A binder for this site on a Bacteroidota dinitrogenase iron-molybdenum cofactor biosynthesis domain-containing protein faces mixed chemistry. Two helices and a short strand present nonpolar side chains among lysines, glutamates and asparagines, so covering the hydrophobic surface also means accommodating charges and hydrogen-bonding groups. All structures and outcomes here are computed, not measured.

The target sequence: MTKVAIPIEKDCLSTHFGLCSHYVVFTIEKSKVVEKVKVKPDFTAIEEFPQWLIGMGVTDVVTYKINPVLIPEFIKSKINVFVGTNQIAPDLLVADYINGKLKSNEEILNS

The starting nanobody: DVQLVESGGGLVQPGGSLRLSCAASESISSFGIMAWYRQGPGEQRELVAVIVGETTTDYADSVKGRFTISRDNAKNMVYLLMSNLRPEDTAVYYCNRQEDSPWGQGTQVTVSS

Structure prediction before any mutation:
């Protein structure tokens, strides 16, 4: 079972994970979306995101930018991270994910 | 297709040091995430160290203060400097970016007197 979390601003991928209006979590089974839920954290501390995602069973995060200190915590928790992806509607990002077309542009993480 | 090849392992006494190397077949300047993992006998593979960009690093609690991850983009290399080695550090060490990428053969580190 795959669960993909996407930070949302104005109905599209947010520029920054953690600085967004809410998240959408897609549940994917057998290459199909079986559930789409809107969620919002009840905390403000950046350090709480890994446990929050683990608690929801999230397996993947798709974002544009992210505070790089979060990436080691996600990797420790076996949460895959895609960065620098197109800032389009989340349903389109998930379609690309399912079809193996979603690419991470990790050069945005290099100084 | 980028291939990652681990080297630098060996037999070392407790308290000793080793530097592991991860050589890439192509430029690593586009890889924002690089990590070292290890797998001991009968254990699951675990994250040891990760570097994000050039300066953001983190480590497993069991190796903090003893291991240092670094990268040299000009040489297409990622390194793991291991010091004050203990018998429990005995494992096959692997480099990778994330767990969903193919694994190399790894390099064996054995710490025994």
């Amino acid at each position: 079972m795959t669960k993909v979390a996407i930070p949302i601003e104005k109905d599209c991928l947010s520029t920054h994970f953690g600085l967004c209006s809410h998240y959408v979590v897609f549940t994917i089974e057998k290459s199909k979306v079986v559930e789409k839920v809107k969620v919002k954290p009840d905390f403000t501390a950046i350090e709480e995101f890994p446990q929050w995602l683990i608690g929801m069973g999230v397996t993947d995060v798709v974002t544009y930018k992210i505070n790089p200190v979060l990436i080691p915590e996600f990797i420790k928790s076996k949460i895959n991270v895609f960065v620098g992806t197109n800032q389009i509607a989340p349903d389109l990002l998930v379609a690309d994910y399912i079809n193996g077309k979603l690419k991470s542009n990790e050069e945005i993480l290099n100084s | 297709d980028v291939q990652l090849v681990e080297s630098g392992g060996g037999l070392v006494q407790p308290g000793g040091s080793l530097r592991l190397s991860c050589a890439a077949s192509e430029s690593i300047s586009s890889f924002g995430i690089m990590a070292w993992y290890r797998q001991g006998p009968g254990e699951q593979r675990e994250l040891v160290a990760v570097i994000v960009g050039e300066t953001t690093t983190d480590y497993a609690d069991s190796v903090k203060g003893r291991f240092t991850i670094s990268r040299d983009n000009a040489k297409n290399m990622v390194y793991l400097l291991m010091s004050n080695l203990r018998p429990e550090d005995t494992a096959v060490y692997y480099c990778n970016r994330q767990e969903d990428s193919p694994w190399g053969q790894g390099t064996q580190v054995t710490v025994s007197s």

Numbering is sequential along each chain and follows no antibody scheme. In the starting model, the binder's CDR1 lies against target E106, L109 and N110, its CDR2 follows the target helix from P68 to K76, and its CDR3 reaches target K78, V81 and E106. Each variant is compared with the working design, the best so far.

S30R + T56I + E99R is predicted to stabilize the complex. In CDR1, R30 forms a salt bridge with target E107, which serine only grazed. In CDR2, I56 extends threonine's contact with target P68 and V69 to P72, a nonpolar patch suited to isoleucine. In CDR3, R99 gives up a salt bridge to target K78 and lies against that lysine instead. Binder Q98 also gains contacts with target I75 and E106. The credit cannot be divided, and all three changes enter the working design.

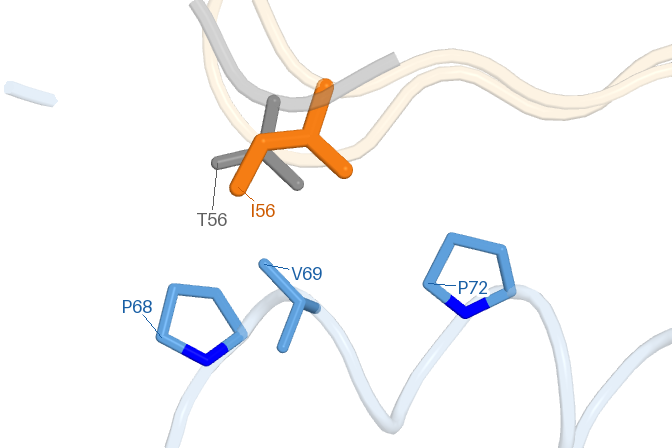
T56I beside target P68, V69 and P72, with the old side chain gray, the new one orange and target residues blue. The close-ups each come from a single predicted structure, whose polar contacts are dashed; the text counts only contacts that most of the models share.

V52P + Y59V has a strongly negative predicted effect, and no reliable binding arrangement emerges. Of these CDR2 residues, V52 rested on target I71 and P72, while Y59 only brushed target K76. Proline may distort the backbone, though the two changes are not separated.

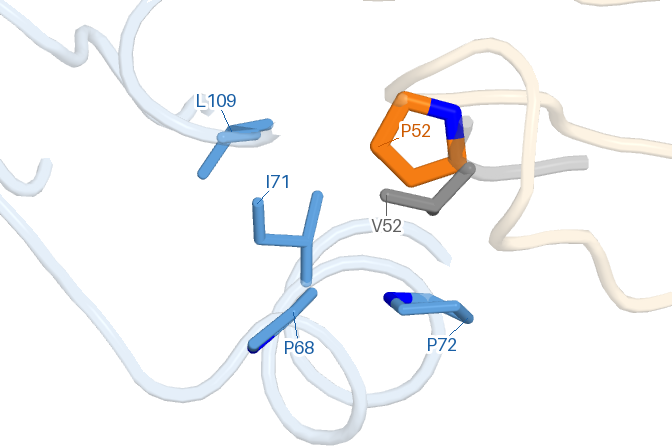
V52P with target P68, I71, P72 and L109.

With F31Y, predicted binding is essentially unchanged. Either ring at this CDR1 position makes only glancing contact with target E106 and N110, and the added hydroxyl finds no partner on the target. The working design keeps F31.

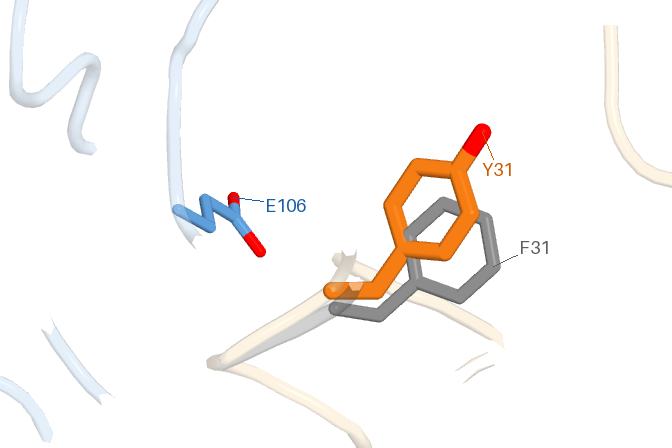
F31Y near target E106.

G32I + R99F is expected to leave affinity about the same. Binder I32 keeps glycine's backbone hydrogen bond to target E106 and adds packing against E106, L109 and N110, while F99 leans on target K78 as arginine did. However, binder S29 and Q98 each lose a hydrogen bond, and R30 loses its salt bridge. Gains and losses may cancel, and neither change is kept.

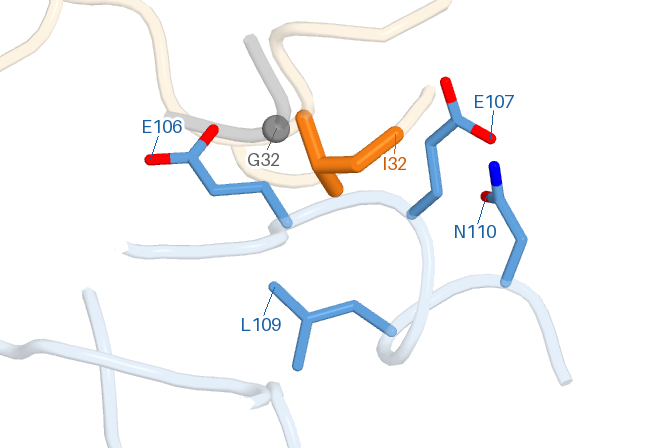
G32I among target E106, E107, L109 and N110.

D58E + Y59R + D100E is predicted to destabilize the complex. In CDR2, E58 retains the salt bridge to target K76 and stays near the like-charged E73, while R59 is as marginal as tyrosine. In CDR3, E100 keeps the hydrogen bond to target N80 and adds packing there. These contacts do not explain the decline, and the variant is dropped.

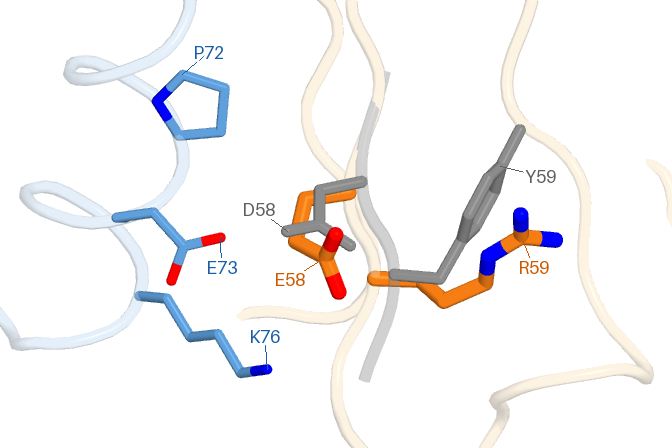
D58E and Y59R with target P72, E73 and K76.

For S29Y + R30L + G32H, predicted binding is reduced. Binder Y29 loses the backbone hydrogen bond to target N110, L30 cannot form a salt bridge with target E107, and D58 slips off target P72. Binder H32 adds packing and a hydrogen bond to target N110, apparently too little to compensate. CDR1 stays as it was.

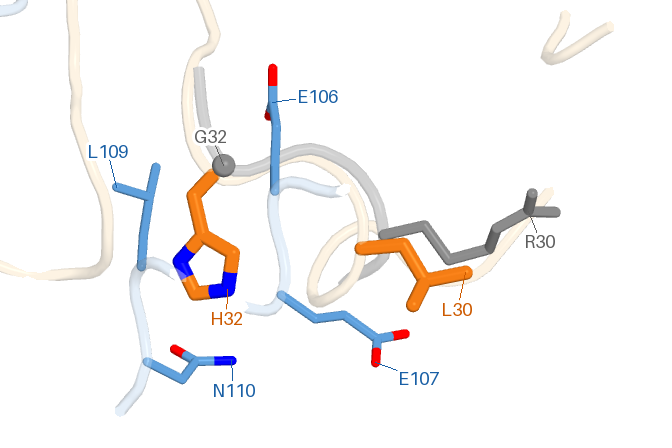
G32H and R30L beside target E106, E107, L109 and N110.

F31I is expected to enhance affinity. Where phenylalanine hardly met the target, I31 makes a backbone hydrogen bond to target N110, and binder R99 gains one to the backbone of target K78. Since I31 bonds through its main chain, the smaller, branched side chain probably helps by letting CDR1 settle differently. The change joins the working design.

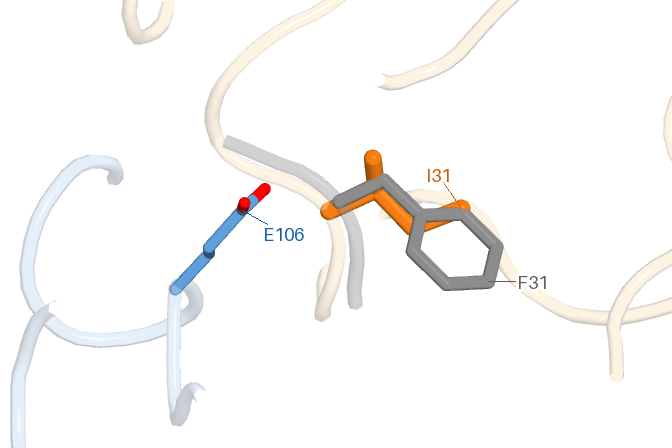
F31I near target E106.

S29T + I31M + V50K is predicted to destabilize the complex severely, leaving no dependable model of it. Binder S29 and I31 had both bonded to target N110 through their backbones, and V50 in CDR2 sat on target P72. Burying a lysine's charge against that proline is a plausible cause, but it is not tested alone.

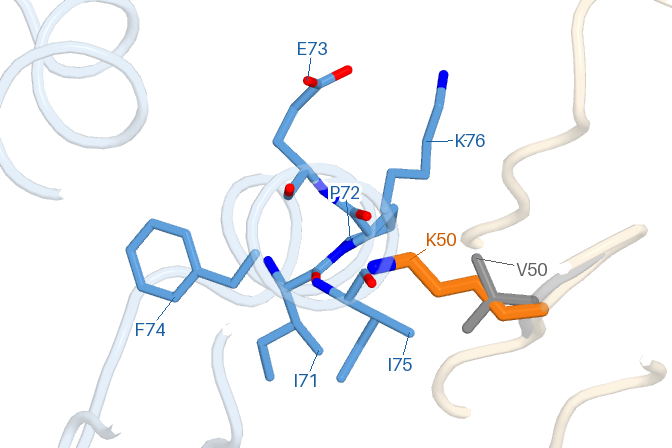
V50K, laid onto the earlier design's pose, with target I71, P72, E73, F74, I75 and K76.

For T55D + D100H, the predicted effect is positive. Neither residue at CDR2 position 55 holds a steady contact with the target. Binder H100 trades aspartate's hydrogen bond to target N80 for packing against F82, and removes a negative charge near target D60. Elsewhere, binder Y59 regains a backbone hydrogen bond to target K76, while R99 loses its bond to target K78. Ring contact and reduced repulsion could explain the gain, though D55 may contribute. Both changes are carried forward.

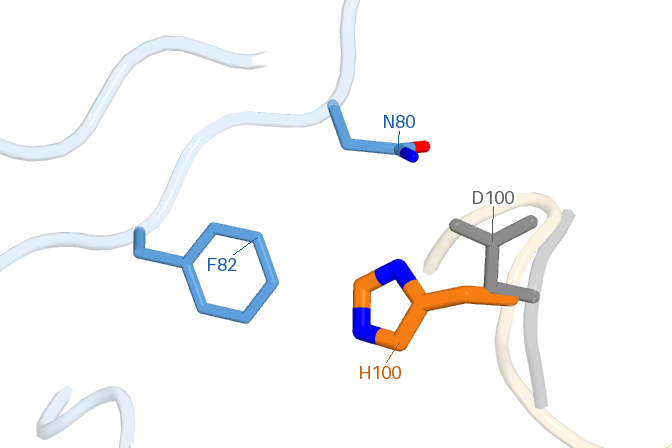
D100H with target N80 and F82.

R30W + V50I + H100D is expected to reduce affinity greatly. Binder W30 preserves the main-chain hydrogen bond that R30 now makes with target E107, and I50 reaches target I75 as well as P72. However, D100 loses histidine's contact with target F82, and binder Q98 loses its hydrogen bond to target E106. This fits a preference for histidine over aspartate, although the two bulkier side chains may also carry a cost. The variant is discarded.

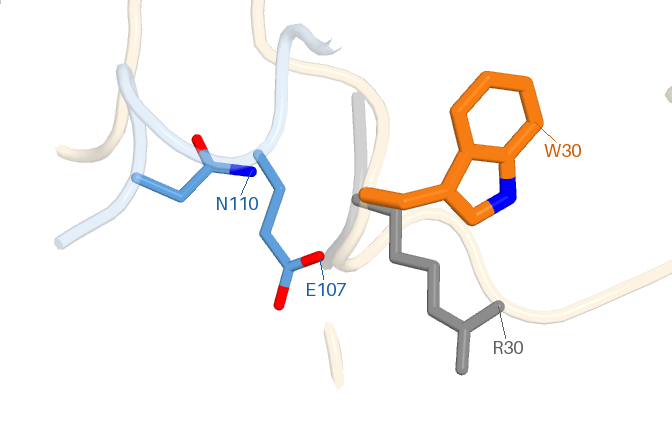
R30W beside target E107 and N110.

With G32D + I33V + I56V, predicted binding is sharply reduced, and the nanobody cannot be placed with confidence. Binder I33 had spanned both target helices, touching I71, I75, E106 and L109, while I56 covered target P68, V69 and P72. Valine shortens both side chains, and D32 would bring an acid toward target E106. Any of these could be responsible.

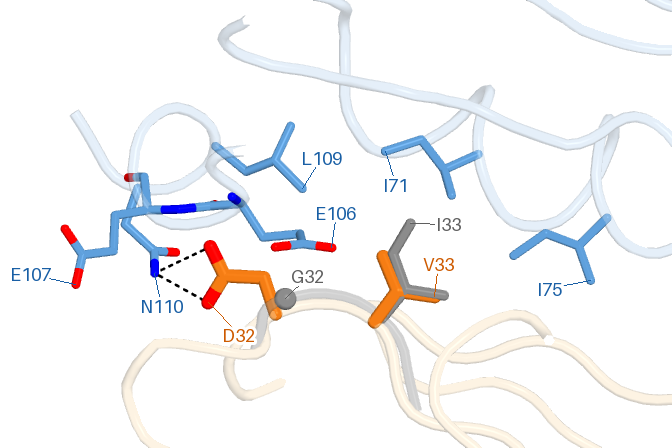
I33V and G32D with target I71, I75, E106, E107, L109 and N110.

V52Y + R99D has a large negative predicted effect and yields no trustworthy complex. Tyrosine may be too large for valine's place on target I71 and P72. Aspartate complements target K78 in charge, but lacks the long chain that arginine laid against it.

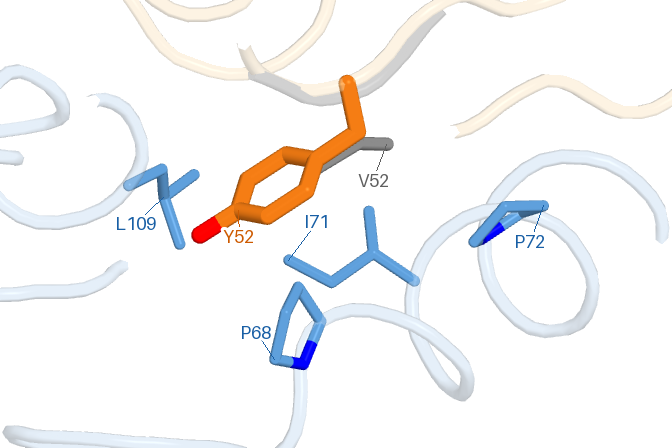
V52Y, superimposed on the earlier design's pose, with target P68, I71, P72 and L109.

V52R + Y59W is predicted to destabilize the complex greatly, again without a reliable arrangement. Arginine would put a long, charged group on nonpolar target I71 and P72, and tryptophan might disturb the backbone hydrogen bond from binder position 59 to target K76. Every replacement of binder V52 so far fares badly, suggesting a snug hydrophobic fit, though each comes with another change.

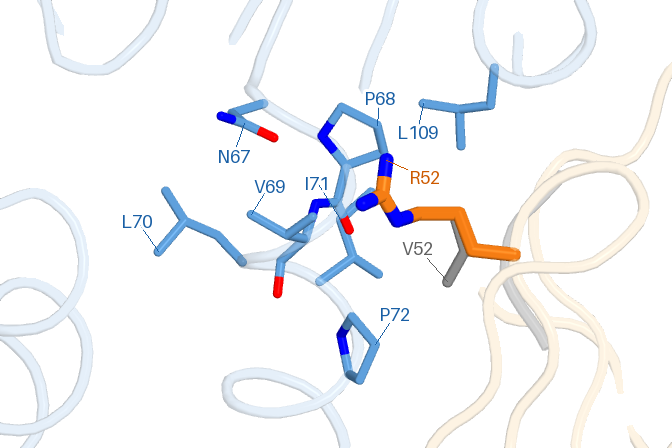
V52R, placed on the earlier design's pose, with target N67 through P72 and L109.

D58E + R99E is expected to reduce affinity by a wide margin. Binder E99 restores the original salt bridge to target K78. Binder E58 keeps its salt bridge to target K76 but no longer packs against it, and Y59 loses its backbone hydrogen bond to the same lysine. Charge pairing seems insufficient to replace a close fit, and the working design retains D58 and R99.

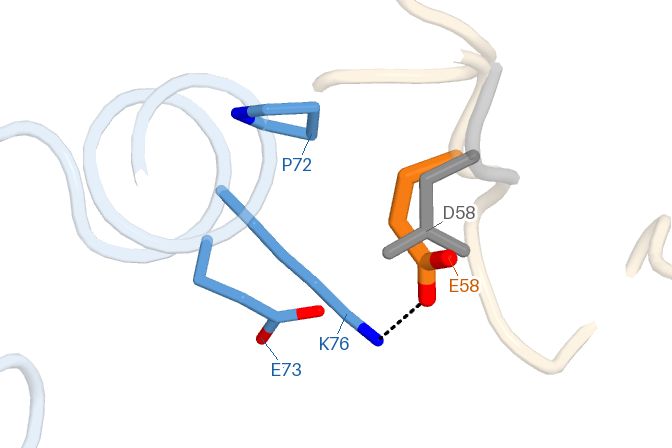
D58E with target P72, E73 and K76.

For G53S, the predicted effect is strongly negative. This CDR2 glycine only skimmed target L109 and N110, and serine makes no stable contact. The losses appear elsewhere: binder G32 no longer bonds to target E106, and R99 comes off target K78. Glycine may allow a backbone shape or close approach on which the other loops depend, and it stays.

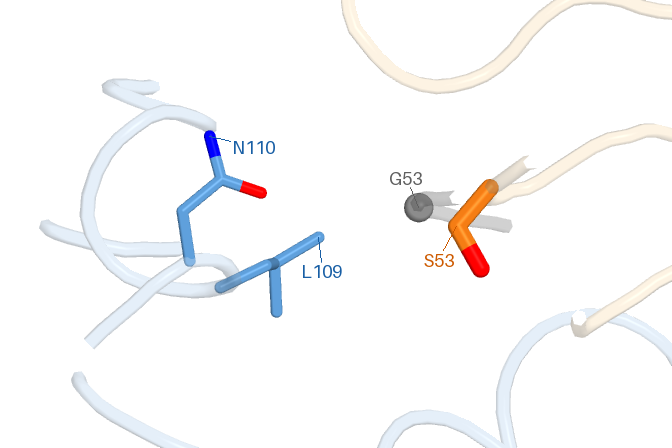
G53S near target L109 and N110.

With I33D + Y59E + H100M, predicted binding is greatly reduced, and no credible bound structure results. Aspartate would place a charge in isoleucine's hydrophobic seat, next to target E106. That is a likely cause, although the other changes could disrupt contacts with target K76 and F82.

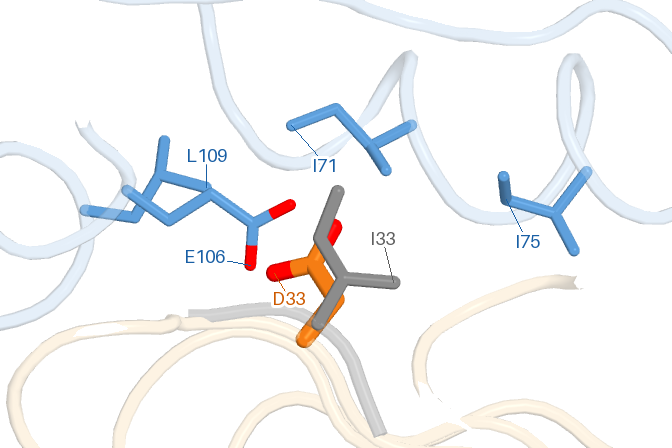
I33D, overlaid on the earlier design's pose, with target I71, I75, E106 and L109.

R99N is predicted to destabilize the complex. Arginine lay against target K78, whereas the shorter asparagine only just reaches K78 and N80. Together with the tolerance of phenylalanine in an earlier pair, this suggests that the position needs enough side-chain surface to pack against the lysine. The change is not kept.

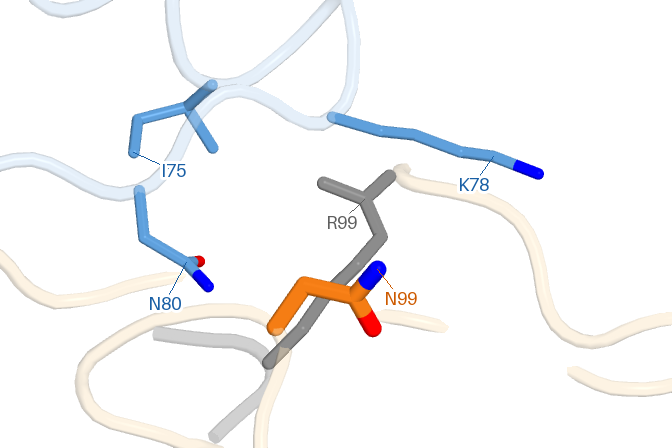
R99N with target I75, K78 and N80.

The best design overall carries S30R + F31I + T55D + T56I + E99R + D100H. Its predicted binding is greatly improved over the start, and its interface is modelled with confidence.

The final sequence: DVQLVESGGGLVQPGGSLRLSCAASESISRIGIMAWYRQGPGEQRELVAVIVGEDITDYADSVKGRFTISRDNAKNMVYLLMSNLRPEDTAVYYCNRQRHSPWGQGTQVTVSS

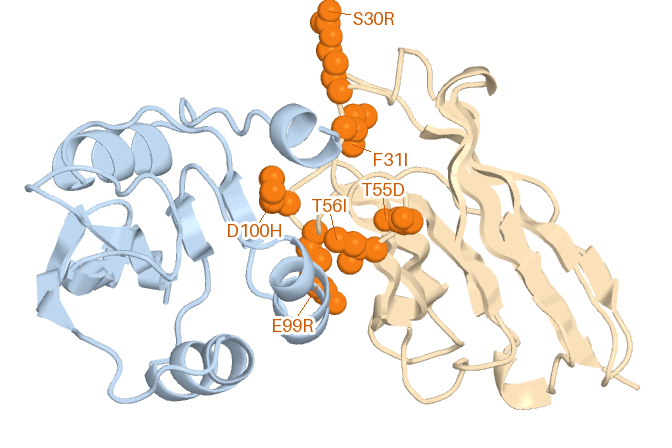
The whole final complex, with the target pale blue, the binder pale orange and side chains that differ from the start as orange spheres.

The predictions favor a binder with an aliphatic center: I33 between the two target helices, framework L47 on target I75 and K76, and V50, V52 and I56 around target P72. Beside it, the CDR1 backbone bonds to target E106, E107 and N110. Single changes support isoleucine over an aromatic ring at binder position 31 and glycine at 53, probably for their effects on loop shape. On the remaining surface, the favored binder has D58 paired with target K76, Q98 bonded to target V81 and E106, a large side chain at 99 against target K78, and H100 on target F82.

The predictions disfavor serine at binder position 53 and asparagine at 99. On the less direct evidence of combined changes, they also argue against charges at 33, 50 or 52, proline or a large ring at 52, glutamate at 58, and acids at 99 or 100, even where a salt bridge is available.